Target, an NAD(P)H-binding protein from Actinomycetes: MKADVHDPDSMSSALAGSSVILSGLGIAGGDDPGALAAGARSVIAARPRLVVWLGAYGTGRSAPAAGVLTRNLLRMLGPQLADKVAADTIVLDAGGIVFHAGPLSNGALSATRRAVGLDRAPRRPFPARVSRATVAALMLDEAENPGEPGTIRIPLQR

Starting design, a 66-residue minibinder: MKKINYAIVLGENGKPPPVLILKFVVEDGKATIIEWSGEDESEFSEENRLFVELVVEEKKKKLEEQ

Computed backbone of the complex, before any changes:
């Protein structure tokens, strides 16, 4: 189905009856500040039992774990950074689970993959790369056996 | 009996505001696609295609290995 995050009726129609929503809206940067927050509001308004949302490592609640270089890179996002933080907050406040990934690659699905809580994330000068396949699998695993509501996961290639 | 209705939400070309939504149901270890955009492959970004393909293909593989 096609929808538009700025058209709440289109989003409501498309998401109707969904118990679990997996969102990758934050996979790519956008040129439309506010689009991610709008998408998050529509996803929560559909009243799913669970939302698993993909966000970015070093934004919002994961910012303290990020190093100076990562924080400087993220400043280049400008208004888009605020949008990512707003969207994450909406999902977390509604009891969803947010994955904060480092740079995404098109590599293979990792056999040694894991998702860890924010307090157990390895400290690194740059966030570790993780494949889209690995992130998707970890988000699905979380949806099938959810952890604490309103928390952040860090997807790791190994 | 465990029936769970899933939706996957992605930017149409990797970027909102236009979005694509794939729906599938998982029941008794089987995954069935209910609805997706139905658009041809050229309308999906590579990022979206890899994400959706992985979720669907991993579910299919698990079901076939019973």

The site centered on a target strand running from Val20 to Ser23. The binder's first strand paired with it, while its second followed the target's N-terminal residues and reached toward Ala14 and Leu15. The binder's helix lay against the target surface between Arg132 and Glu144. All structures and binding effects described here were computed, and none was measured.

## Round 1: Helix

Lys59Arg was predicted to be tolerated, with essentially no change in binding. Like lysine, arginine packed against target Leu140 and formed a salt bridge with target Glu144. Either long, positive side chain seemed to serve, and the starting design remained the running best.

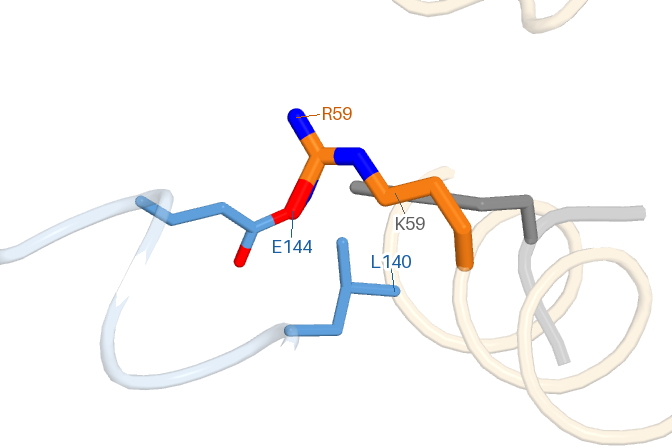
Lys59Arg beside target Leu140 and Glu144, with the old side chain in gray, the new one in orange and target residues in blue. Only one of the repeated predictions is pictured each time, with dashes for its possible hydrogen bonds; the text counts only contacts that most of the models share.

## Round 2: Strands and helix

Ala7Leu, Ser37Glu and Phe51Met together made a far poorer predicted binder and were dropped. Ala7 had made backbone hydrogen bonds with target Val20 and Leu22, Ser37 had grazed target Met1, and Phe51 had packed against target Ile27, Ala136 and Met139. The variant could not be placed reliably. Crowding at the paired strand and loss of the aromatic ring were both possible causes.

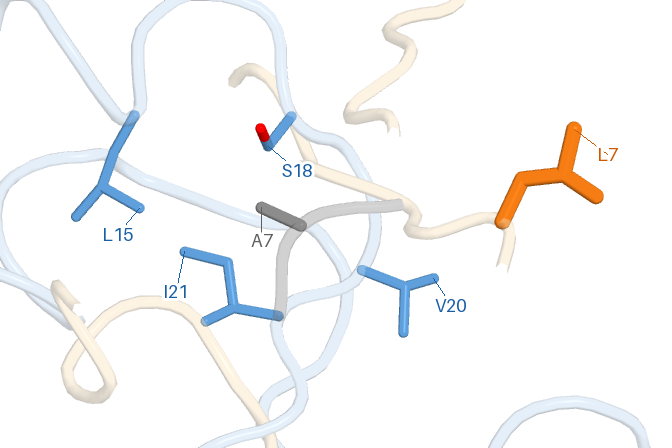
Ala7Leu laid onto the earlier pose, with target Leu15, Ser18, Val20 and Ile21.

## Round 3: Loop and helix

With Glu43Asp and Glu58Asp, the modelled interaction stayed about as strong, and neither was kept. Asp43 preserved the salt bridge to target Lys2. Where Glu58 had brushed target Leu109, Asp58 packed against target Leu140 but sat near the negative charge of target Asp141, so gain and cost may have cancelled.

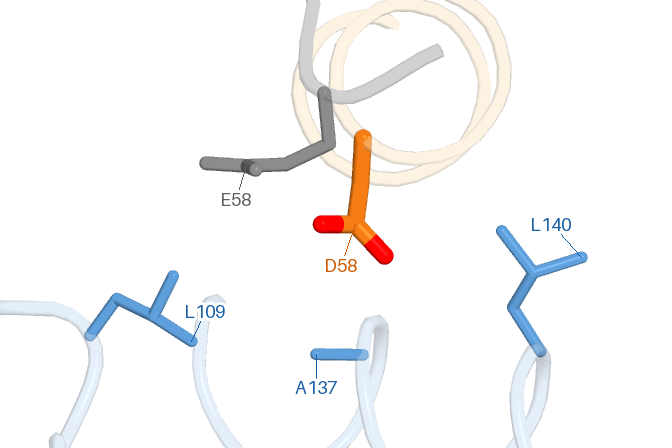
Glu58Asp with target Leu109, Ala137 and Leu140.

## Round 4: First loop

Lys15Asn was strongly favored by the calculation and became the running best. Lysine had only skimmed the target loop from Ala28 to Asp31, and asparagine only skimmed target Asp32, so direct contacts did not explain the gain. Nearby, binder Asn13 gained a hydrogen bond to the backbone of target Gly29, while binder Pro17 traded a backbone bond with target Val5 for packing. The shorter, neutral residue may have let the loop settle differently.

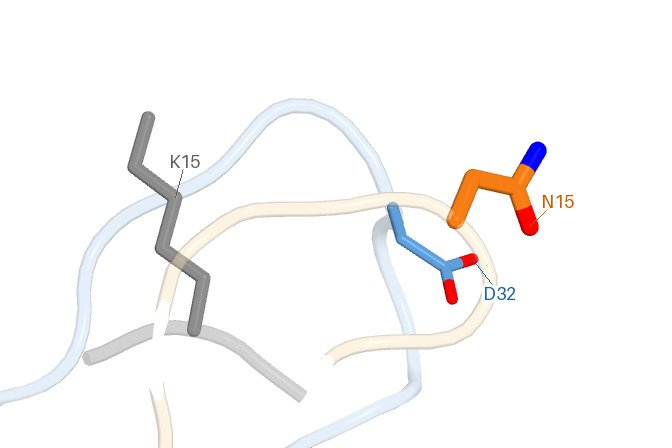
Lys15Asn near target Asp32, with the old binder laid onto the new pose.

## Round 5: First strand

Ala7Ile with Leu10Tyr was much less likely to bind, by the model, and was discarded. Ala7 had paired with the target strand and Leu10 had rested on target Gly24, but the variant found no dependable pose. Both replacements were bulkier, and either could have obstructed the close approach of the backbones.

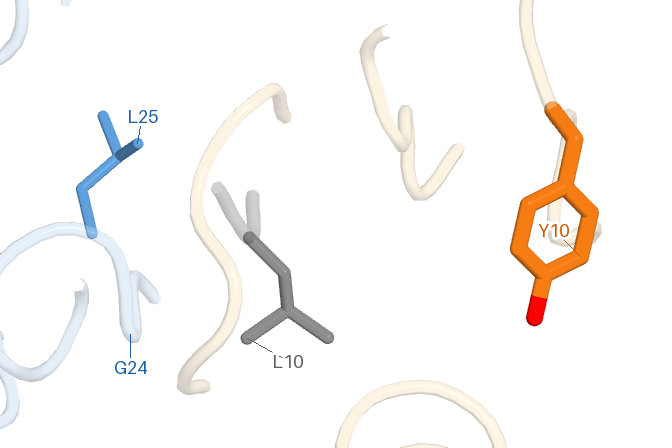
Leu10Tyr laid onto the earlier pose, with target Gly24 and Leu25.

## Round 6: First strand and helix

The combination of Ala7Ser, Val9Ile and Leu54Ala was predicted to be neutral, leaving the running best unchanged. Ser7 kept alanine's backbone bonds and added a hydrogen bond to target Ser18. Ile9 stayed paired and extended its packing to target Leu15 and Ile21. Ala54 still touched target Ala133 but lost leucine's contact with target Arg132. Serine's small size probably let it fit, although the mutations may have offset one another.

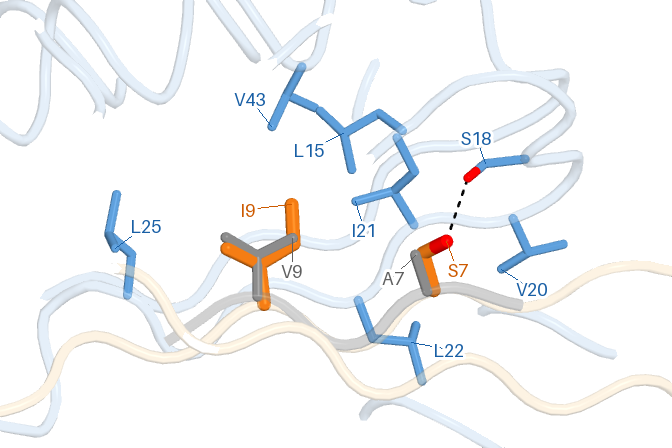
Val9Ile and Ala7Ser with target Leu15, Ser18, Val20, Ile21, Leu22 and Leu25.

## Round 7: First strand

Ile4Leu and Ile8Arg were predicted to be severely damaging together and were rejected. Ile4 had lightly touched target Ser19 and Val20, and Ile8 target Leu22. With no reliable pose for the variant, such sparse contacts explained little. Both mutations removed a beta-branched side chain, a shape that tends to stabilize strands.

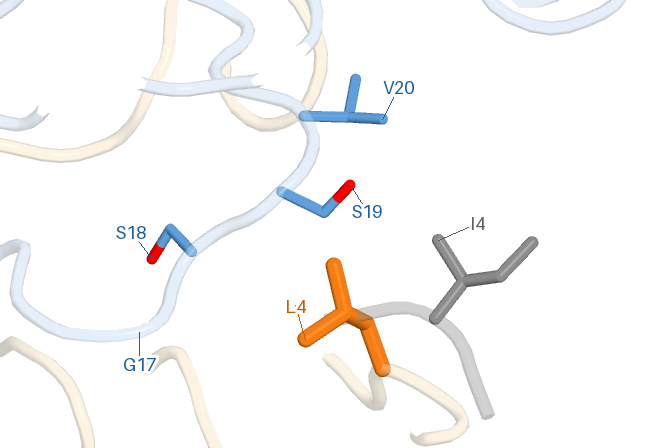
Ile4Leu laid onto the earlier pose, with target Gly17, Ser18, Ser19 and Val20.

## Round 8: First loop and helix

Pro17Ala with Lys62Arg gave a better predicted binder, and both were carried forward. Ala17 packed against target Asp4 in place of proline's contacts with target Val5, Asp32 and Ala35, and binder Val19 gained a backbone bond with target Ala3. Arg62 kept lysine's salt bridges to target Asp141 and Glu144 and added a hydrogen bond to the backbone of target Ala137, despite lying near the positive target Arg113. Either a freer loop or arginine's extra hydrogen-bond donors could have helped.

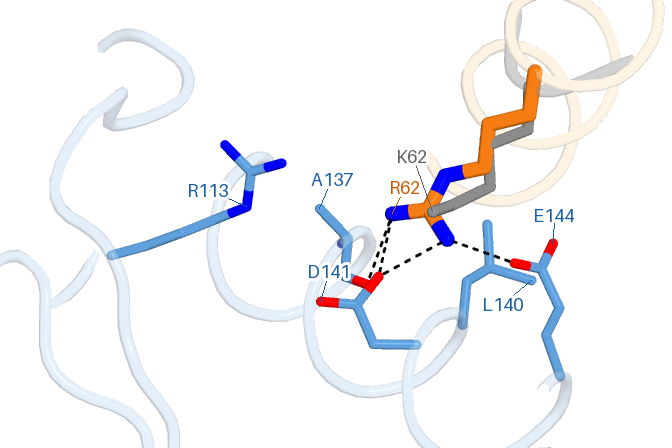
Lys62Arg with target Arg113, Ala137, Leu140, Asp141 and Glu144.

## Round 9: Loop, strand and helix

The modelled interaction became much weaker with Asn15Glu, Val19Ala and Lys59Arg, so none was kept. Glu15, like asparagine, made only glancing contact, but it brought a negative charge toward target Asp31. Ala19 held its backbone bond with target Ala3 while its packing moved from that residue to target Met11. Arg59 retained the bridge to target Glu144. Since Lys59Arg had been tolerated alone, charge repulsion or the smaller residue at 19 seemed likelier explanations.

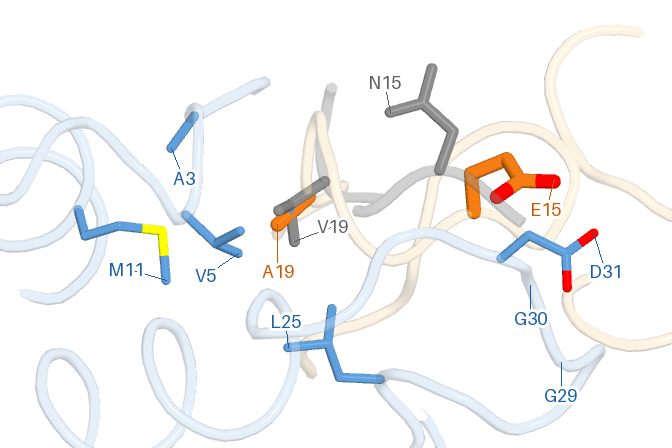
Val19Ala and Asn15Glu with target Ala3, Val5, Met11, Leu25 and Gly29 to Asp31.

## Round 10: Second strand and helix

The calculation heavily disfavored Val19Ala paired with Asn48Asp, and the running best stood. Ala19 again packed against target Met11 instead of Ala3, and position 48 made no lasting contact in either form. As in the previous round, binder Ala17 lost target Asp4, and binder Phe51 lost target Arg132 and Val135. The repetition suggested that valine's bulk helped seat the binder, though Val19Ala was never tested alone.

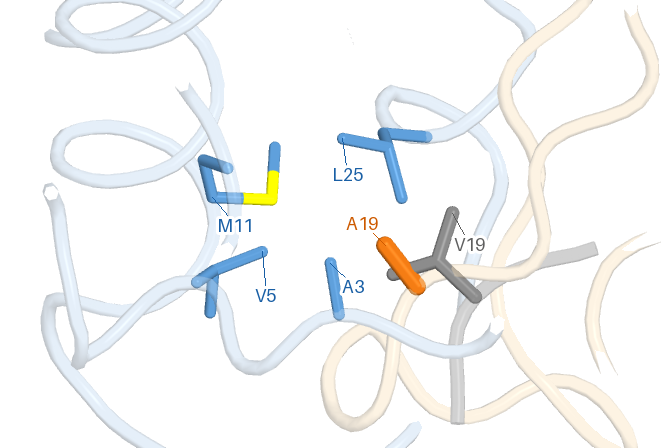
Val19Ala with target Ala3, Val5, Met11 and Leu25.

## Round 11: First strand

Ala7Arg alone was predicted to be highly damaging and was not adopted. Arginine preserved the strand pairing, packed against target Leu15 and Ser18, and hydrogen-bonded to the backbone of target Ala14 and Ala16. Binder Lys23, however, lost its own bonds to those same residues. The long side chain apparently displaced an existing partner in a confined space.

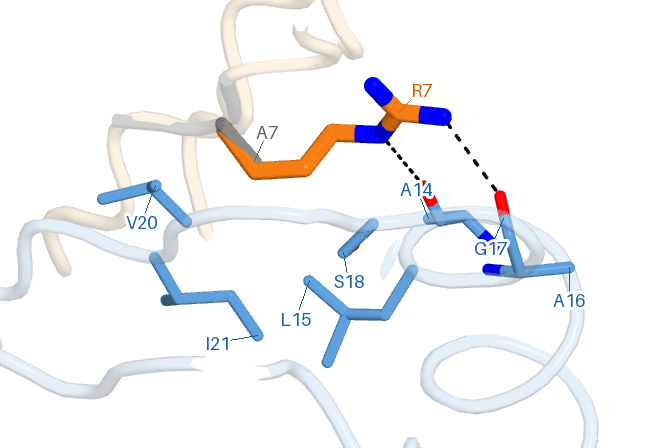
Ala7Arg with target Ala14 to Ser18, Val20 and Ile21.

## Round 12: Strand, loop and helix

Ala7Val, Pro16Gly and Phe51Ile produced a much poorer predicted binder and were set aside. Val7 stayed paired and touched target Ser18. Gly16 gave up most of proline's packing against target Val5 and Ala35. Ile51 reached only target Arg132, whereas phenylalanine had also covered target Leu54, Val135 and Ala136. Crowding, a looser loop and reduced hydrophobic cover could each have contributed.

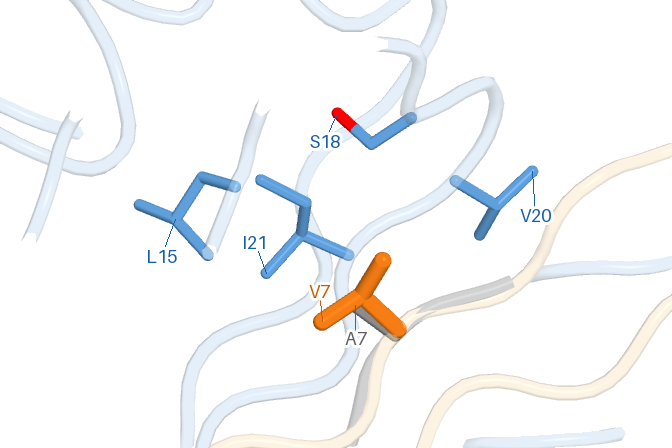
Ala7Val with target Leu15, Ser18, Val20 and Ile21.

## Round 13: First strand and helix

A variant carrying Ile4Glu, Ala7His and Glu47Ser was less likely to bind, by the model, and was not retained. Glu4 turned a faint contact with target Arg49 into a salt bridge, while position 47 remained barely in touch with target Arg132. His7 kept the pairing and added hydrogen bonds to target Ser18 and the Ala14 backbone. Binder Lys23 again lost its bonds to target Ala14 and Ala16, consistent with competition from a large residue at 7.

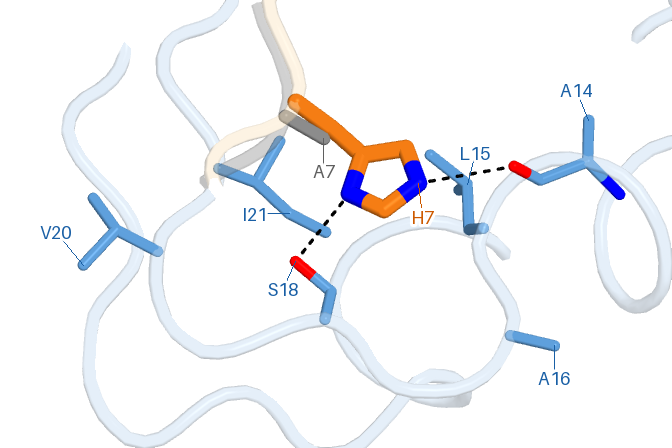
Ala7His with target Ala14, Leu15, Ala16, Ser18, Val20 and Ile21.

## Round 14: Third strand and helix

Ser37Ile with Lys59Arg was strongly disfavored by the calculation, and both were dropped. Serine had lacked a steady partner, whereas Ile37 packed against target Met1, Lys2 and Ala14. Arg59 kept the bridge to target Glu144. The binder shifted as a whole, with its Ala17 losing target Asp4 and its Phe51 losing target Val135, but the contacts at the mutated positions did not account for the decline.

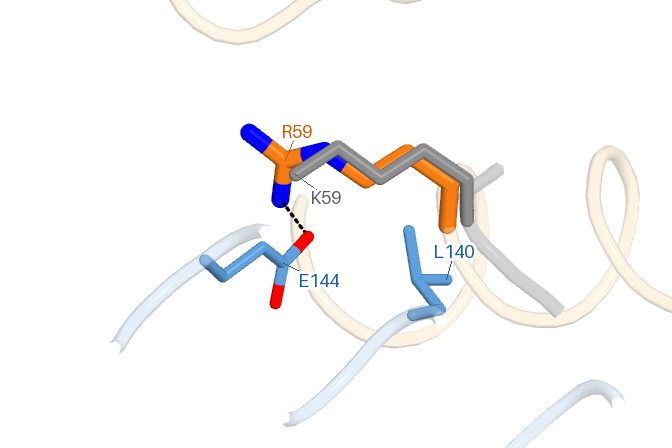
Lys59Arg with target Leu140 and Glu144.

## Round 15: Strands and loop

Combining Asn5Tyr, Pro16Leu and Ser37Tyr greatly weakened the modelled interaction, so the running best was unchanged. Tyr5 packed against target Val20 and Leu22 but lacked asparagine's backbone bonds to target Ser19 and Val20. Leu16 lost proline's packing, and Tyr37 gained contact with target Met1 and Ala14. The pose moved, and binder Ala7 lost its pairing while binder Ile4 bonded to target Val20. The larger side chains may have pushed the strand out of register.

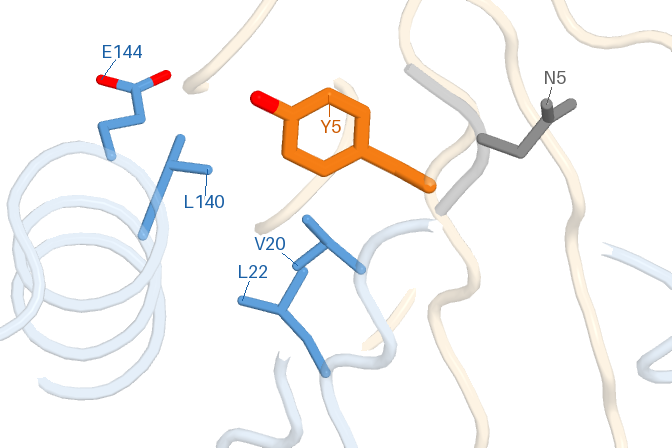
Asn5Tyr with target Val20, Leu22, Leu140 and Glu144, the old binder laid onto the new pose.

## Round 16: First and third strands

Asn5Pro, Leu10Val and Ser37Ile were predicted to be advantageous together, giving a new running best. Pro5 retained the backbone contacts with target Ser19 and Val20 and added packing against target Ser19. Val10 kept target Gly24 but let go of target Ile27. Ile37 again packed against target Met1, Lys2 and Ala14, and binder Asn13 gained a hydrogen bond to target Asp31. No single mutation could be credited, and the contrast with round 14 suggested that Ile37's effect depended on the accompanying changes.

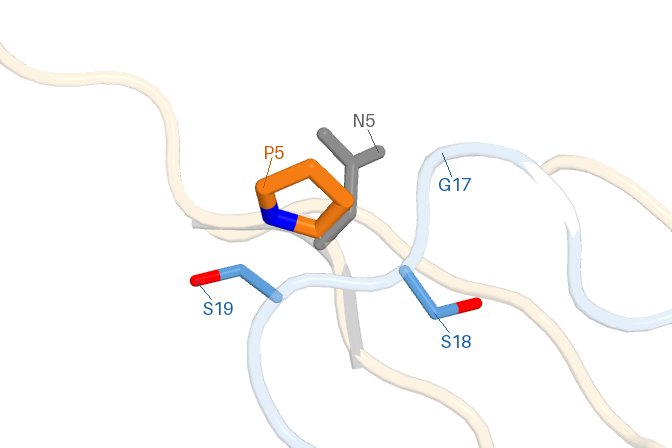
Asn5Pro with target Gly17, Ser18 and Ser19.

## Round 17: First loop

Asn13Asp made a poorer predicted binder, and asparagine stayed. Asn13 had hydrogen-bonded to target Asp31 and made a backbone bond with target Asp32, whereas Asp13 held no steady contact. Replacing the amide with a carboxylate removed a hydrogen-bond donor and probably introduced repulsion from this acidic loop.

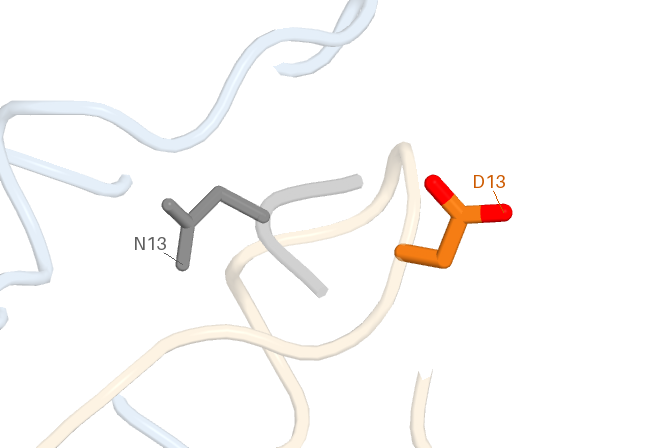
Asn13Asp with the old binder laid onto the new pose and no target residue close enough to draw.

## Round 18: First strand

By the model, Ile8Arg was far less likely to bind, and it was rejected. Isoleucine had only brushed target Leu22, yet the variant had no trustworthy pose. This mutation alone could therefore have explained round 7. Ile8 may have supported the binder's own fold or strand shape, a role that target contacts would not reveal.

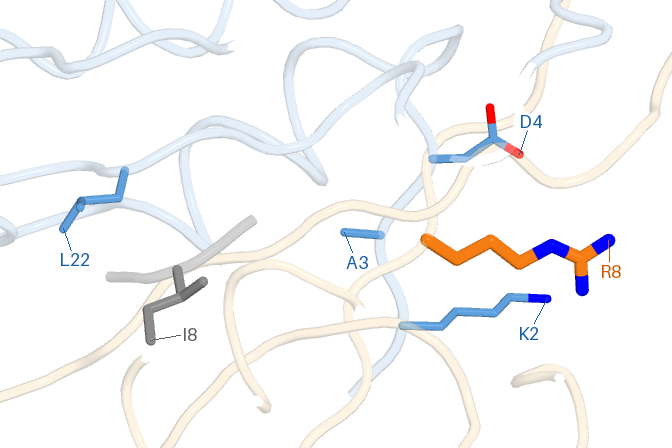
Ile8Arg laid onto the earlier pose, with target Lys2, Ala3, Asp4 and Leu22.

## The design and its site

The best design came from round 16 and carried Asn5Pro, Leu10Val, Lys15Asn, Pro17Ala, Ser37Ile and Lys62Arg. It was a far better predicted binder than the start, with a confidently modelled interface.

Final sequence: MKKIPYAIVVGENGNPAPVLILKFVVEDGKATIIEWIGEDESEFSEENRLFVELVVEEKKKRLEEQ

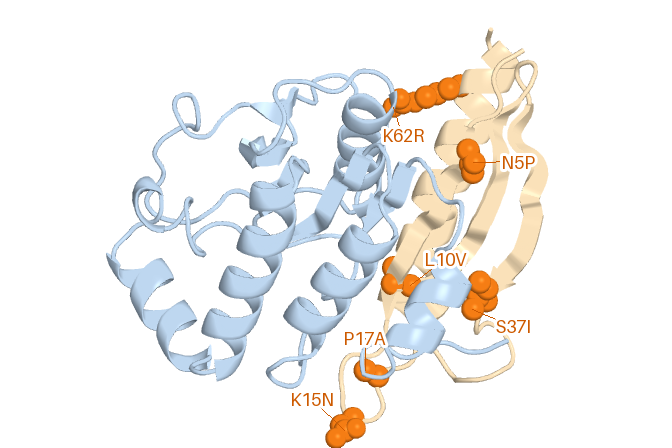
The final complex, with the target in pale blue, the binder in pale orange and side chains that differ from the start as orange spheres.

The predictions favored an intact backbone pairing of binder positions 5, 7 and 9 with the target between Ser19 and Gly24. They preferred alanine or serine at 7, where every larger residue appeared in a poorer predicted binder, and isoleucine over arginine at 8. Valine or isoleucine fitted at 9. On the second strand, the preferred designs kept Val19 against target Ala3 and Met11 and left room for Lys23 to reach the backbone of target Ala14 and Ala16.

Near target Asp31 and Asp32, the calculation favored neutral asparagine at binder positions 13 and 15. Along the helix, the favored designs had Phe51 covering target Ile27, Ala136 and Met139, with long, positive side chains at 59 and 62 lying across target Leu140 toward its acidic neighbors, Asp141 and Glu144. The evidence for Val19, Phe51 and Arg62 came only from combined mutations. Above all, the predictions argued against bulk at 7, arginine at 8 and negative charge facing the target's acidic loop.